The target is the cytochrome b5 heme-binding domain of membrane-associated progesterone-binding protein 4 from Arabidopsis thaliana.

Target sequence: KRLFSAEELALYNGTDETLPILLGILGSVFDVTKGKFHYGSGGGYNHFAGRDASRAFVSGNFTGDGLTDSLQGLSSSEVKSIVDWRGFYSRTYTPVGKLV

Starting minibinder, 87 residues: MTLEEAKELTEEEVEEIKEEVEEALKEPNKELSRRKKQALLRRLVKFMANIVSEFEENEDEKQKIKMHLFDKQAEVINLIKAGEAAQ

Modelled complex:
Amino acid sequence: KRLFSAEELALYNGTDETLPILLGILGSVFDVTKGKFHYGSGGGYNHFAGRDASRAFVSGNFTGDGLTDSLQGLSSSEVKSIVDWRGFYSRTYTPVGKLV
Amino acid sequence: MTLEEAKELTEEEVEEIKEEVEEALKEPNKELSRRKKQALLRRLVKFMANIVSEFEENEDEKQKIKMHLFDKQAEVINLIKAGEAAQ
């Protein structure tokens, strides 16, 4: 599987129309280009584009400091919810790699 | 709960949240406005988790309701973004 650094992932944030849109959830990287209505410029989830969005799925914090892979302080049910959302992405979009 | 009932409950909750977002956008204290909008987004995330929990035994319906919830959450986020851009 392809490995992405946070810096490399950031290039796939939807600003370059010739590149796919990627995002990270719990170390998995997904190609969400088919969902560009949500993840492209002007979309409600554009802040996820090019970022690890793991925590945002349960915090509702879509600001820059809320887009993190940190699970610190989350309950077991909140962590399970993030895992379930990763499963949703696996069924909806294409996994393309891992974050390092 | 049926999928249709879950969708109806979601529509009702999202409409209430949208009304409160509109009120938060009118708040002149910028930090309080931000905190109100964040609290509403957290309320929505908690609501969504509760809805999803009703479908743990039916993966196909769970996927369908997650898609619906995701789309409705996007409506709230877009309302916030549009309101902030107008300011």

All structures here are computer models, and every effect on binding is predicted from them rather than measured.

Given Q73→R, the first candidate is expected to bind less well than the starting sequence, which remains the working design. Q73, on the binder's third helix, lies against target Y45 and hydrogen-bonds to it. The longer arginine reaches instead to the backbone of target A56 and F57 and rests against F57 and F62. The new contacts apparently do not make up for the glutamine's fit with Y45.

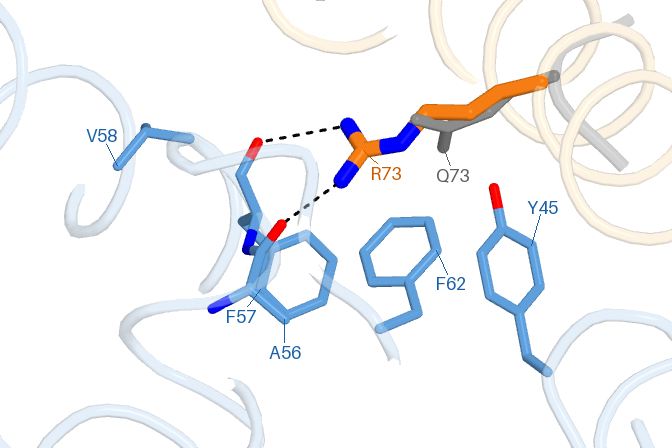
Q73→R, with the old side chain in gray, the new one in orange, and target Y45, A56, F57, V58 and F62 in blue. Throughout, dashed lines are the polar contacts of just the one model drawn; a bond that most other predictions lack is treated as absent in the text.

In terms of predicted binding, Q63→N is a step backward and is dropped. Binder Q63, also on helix 3, touches target F88 and R91 and hydrogen-bonds to R91 and T92. Asparagine has the same amide on a chain one carbon shorter, and keeps only the R91 contacts. Binder D60 also loses its salt bridge to target R91, and binder D71 its hydrogen bond to target H38, so the cost may not come from reach alone.

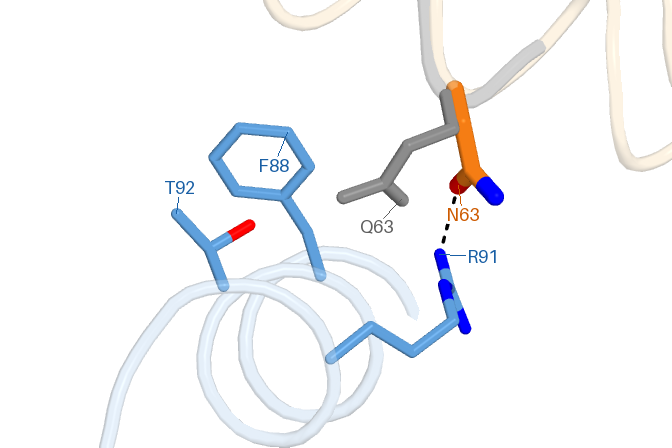
Q63→N beside target F88, R91 and T92.

The binder with K62→N is a comparable hit in the model, and the working design stays. This helix 3 position is peripheral: lysine only grazes target D84, and asparagine only grazes target R91. That probably explains why removing the charge matters little.

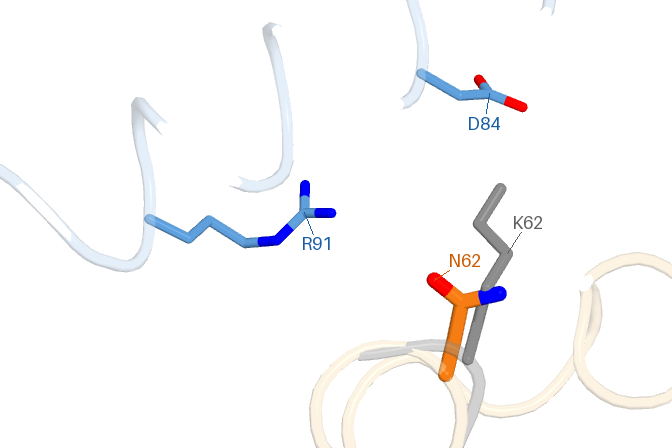
K62→N beside target D84 and R91.

Given F70→M, the candidate is expected to surpass the working design, and it takes over that role. Binder F70 projects from helix 3 among the rings of target H38, Y39, Y45, W85 and Y89. Methionine keeps contact with Y45 and W85, adds F88 and leaves the other three, while its backbone still hydrogen-bonds to Y45. Elsewhere, binder R42 gains a salt bridge to target E78, and binder Q63 a hydrogen bond to the backbone of target F88. A flexible hydrophobic side chain may let the interface settle better with this particular set of neighbors.

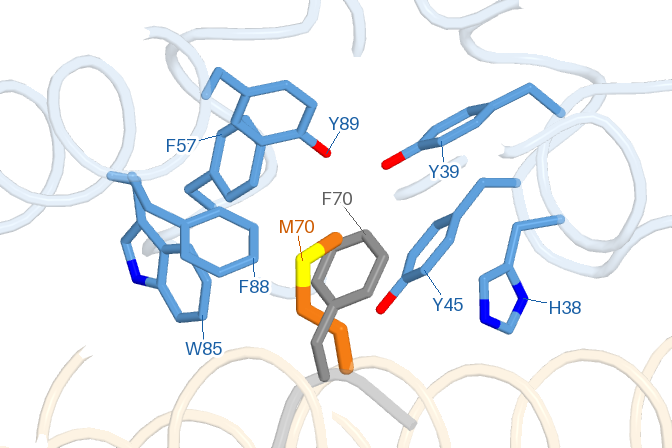
F70→M among target H38, Y39, Y45, F57, W85, F88 and Y89.

For computed binding, L41→F is a setback, so leucine stays. In the working design, L41 on helix 2 touches target F62, and the larger ring adds target S59 and G60. However, binder Q38 loses its hydrogen bond to the target G60 backbone, and the salt bridges from binder R42 and K62 to target E78 and D84 disappear. Extra bulk against this loop seems to disturb more than it adds.

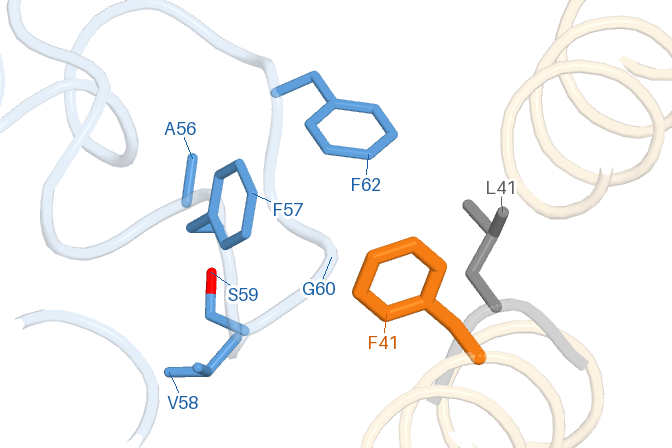
L41→F beside target A56 through G60 and F62.

The binder with Q63→N, this time alongside M70, is predicted to be a comparable hit, and the edit is not kept. Asparagine still leans on target R91 but gives up contact with F88 and the hydrogen bonds to R91, T92 and the F88 backbone. The contacts do not explain why an edit that hurt earlier is tolerated here.

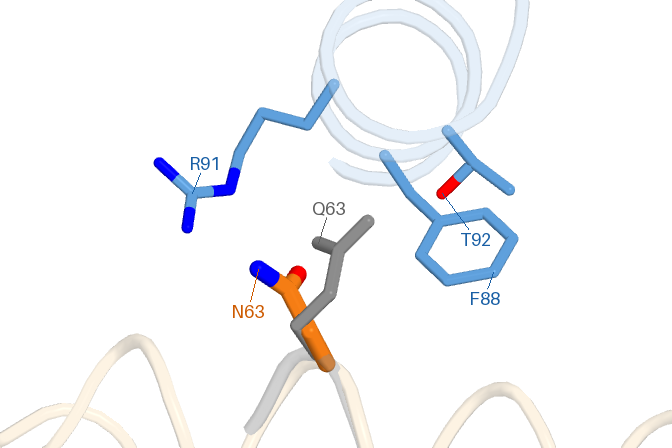
Q63→N with target F88, R91 and T92.

Given E59→Q, the candidate is expected to equal the working design, which is unchanged. Both the acid and its neutral amide only brush target R91 from helix 3, so there appears to be little interaction to lose at this stage.

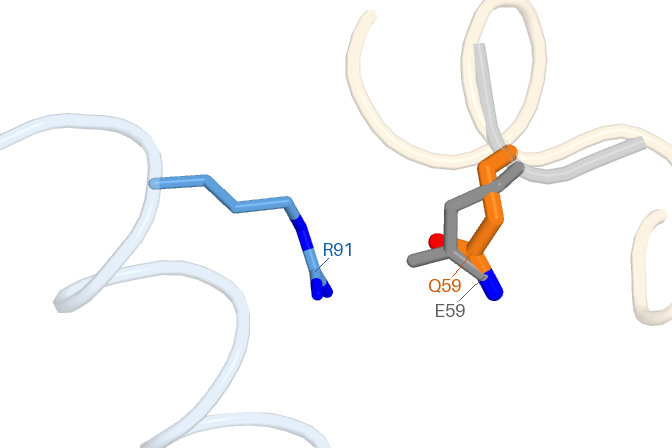
E59→Q beside target R91.

In terms of predicted binding, K66→M is an improvement, and it joins M70 in the working design. Binder K66, on helix 3, forms a salt bridge with target D84 and a hydrogen bond to its backbone, while lying against target W85 and F88. Methionine gives up both polar bonds and nestles against all three residues. A likely reason for the gain is that partly burying a charge beside aromatic rings costs more in lost hydration than the salt bridge repays. Methionine offers a similar shape without that cost.

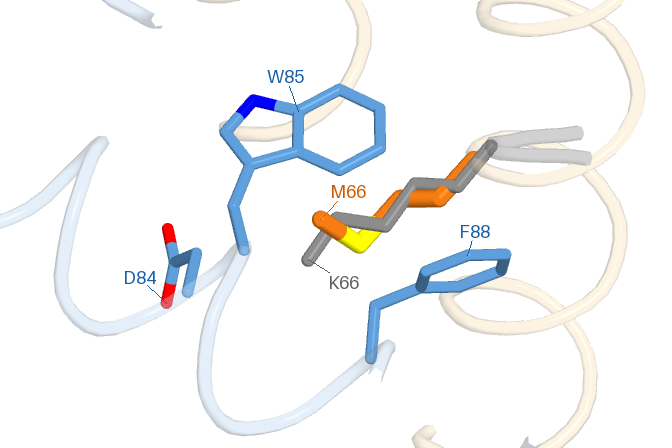
K66→M beside target D84, W85 and F88.

The binder with M70→F, which restores the original residue, is modelled as a comparable hit, and M70 is retained. Methionine now contacts target Y45, W85, F88 and Y89. Phenylalanine trades Y89 for target H38 and keeps the backbone hydrogen bond to Y45. With M66 one helical turn away on the binder, methionine's earlier advantage is no longer evident, which suggests that it depended on the surroundings.

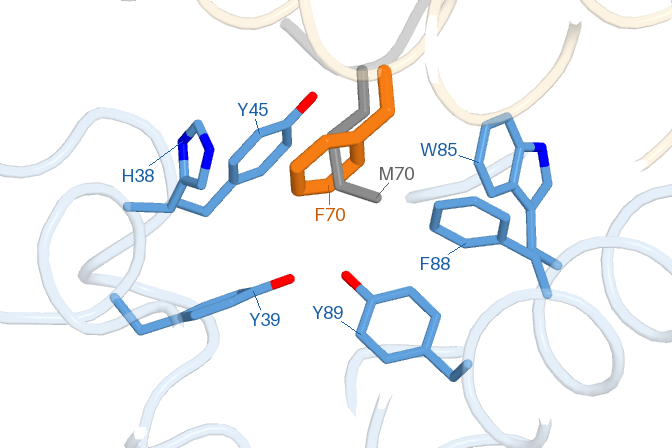
M70→F among target H38, Y39, Y45, W85, F88 and Y89.

Given M67→Q, the candidate is expected to match the working design and is set aside. Binder M67, on helix 3, rests on target F88, and the similarly sized glutamine does too. This contact seems not to need a fully nonpolar side chain.

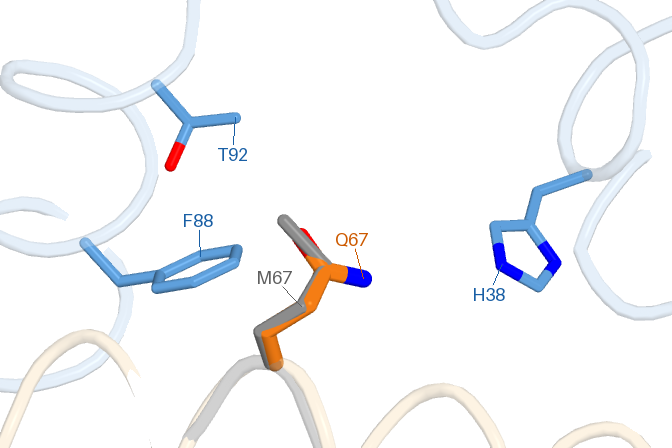
M67→Q beside target H38, F88 and T92.

For modelled binding, A74→M is neither a gain nor a loss, so alanine stays. Binder A74 sits against target Y45, and methionine extends from the same helix 3 position to target H38 as well. Meanwhile, binder D71 loses its hydrogen bond to H38, and binder I77 its contact with target G44. The changes may simply cancel.

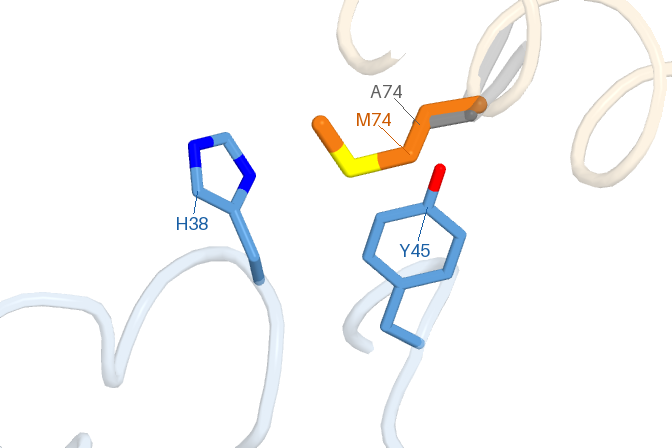
A74→M beside target H38 and Y45.

The binder with M67→E is predicted to be on a par with the working design, which keeps M67. Glutamate preserves the contact with target F88, although binder Q63 loses its hydrogen bond to target R91. Methionine, glutamine and glutamate all begin with two methylene groups, so that shared stem may be what the ring needs.

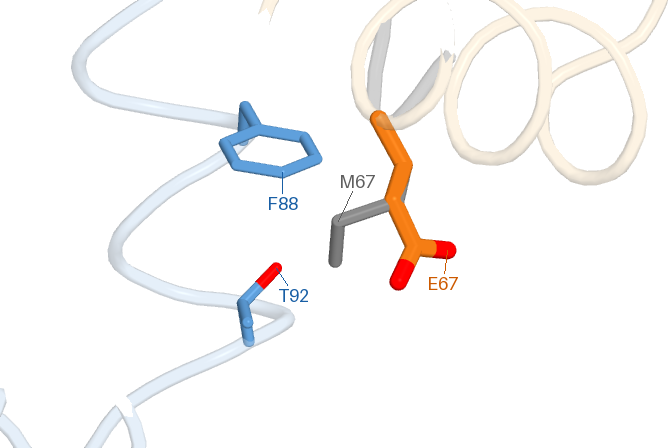
M67→E beside target F88 and T92.

Given K81→S, the candidate is expected to bind slightly better than the working design, and the edit is carried forward. Binder K81, late in helix 3, hydrogen-bonds to the backbone of target G43, whereas serine makes no lasting contact with the target. Binder E59 gains a salt bridge to target R91, while binder L41 and I77 lose contact with target F62 and Y45, respectively. These shifts do not clearly account for the small gain, but the lysine's hydrogen bond appears dispensable.

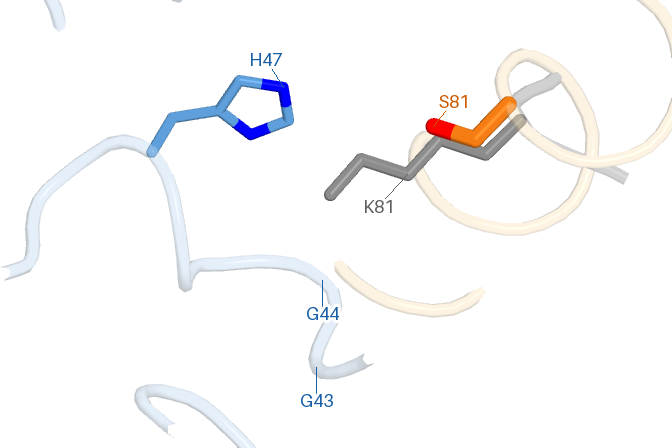
K81→S beside target G43, G44 and H47.

In terms of predicted binding, M70→L makes no real difference and is not adopted. Leucine keeps methionine's backbone hydrogen bond to target Y45 and its contacts with Y45, W85 and F88, though not Y89. Together with the phenylalanine result, this suggests that the site accepts several large hydrophobic shapes once binder M66 is present.

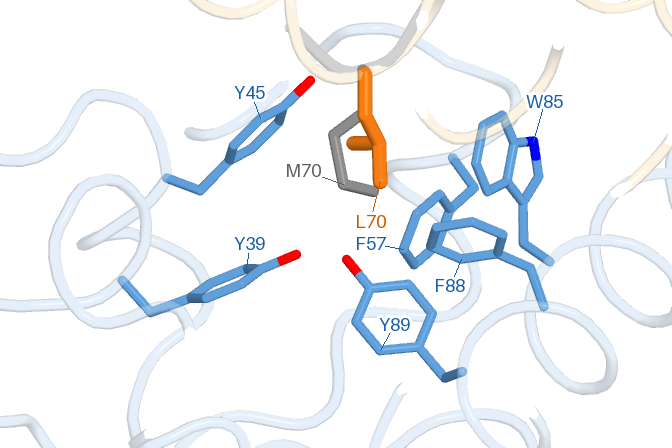
M70→L among target Y39, Y45, F57, W85, F88 and Y89.

The best design overall carries K66→M/F70→M/K81→S. It is predicted to bind far better than the starting design, and its interface is modelled with confidence.

Final sequence: MTLEEAKELTEEEVEEIKEEVEEALKEPNKELSRRKKQALLRRLVKFMANIVSEFEENEDEKQKIMMHLMDKQAEVINLISAGEAAQ

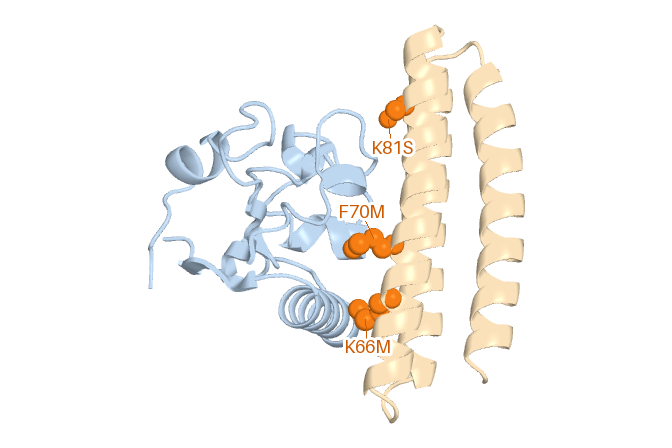
The whole final complex, with the target in pale blue, the binder in pale orange and the side chains changed by K66→M/F70→M/K81→S as orange spheres.

The predictions favor a binder that lays hydrophobic side chains along the target's aromatic patch of Y45, W85, F88 and Y89. Binder positions 66 and 70 carry this contact. Methionine is preferred to lysine at 66, even at the price of a salt bridge, and with it in place, methionine, leucine and phenylalanine serve about equally at 70. Binder glutamines flank this core: Q73 hydrogen-bonds to target Y45, and Q63 reaches target F88, R91 and T92. Asparagine at 63 is at best neutral.

The models are more permissive at binder positions 59, 62, 67 and 74, where the substitutions tried change little, and they slightly prefer serine to lysine at 81. Salt bridges from binder R42, E56, E59 and K62 to target E78, K80, R91 and D84, respectively, appear in the final model, though none is shown to be essential. The choices to avoid are arginine at binder position 73 and phenylalanine at 41, both of which touch more target residues yet weaken predicted binding, probably by displacing interactions already in place.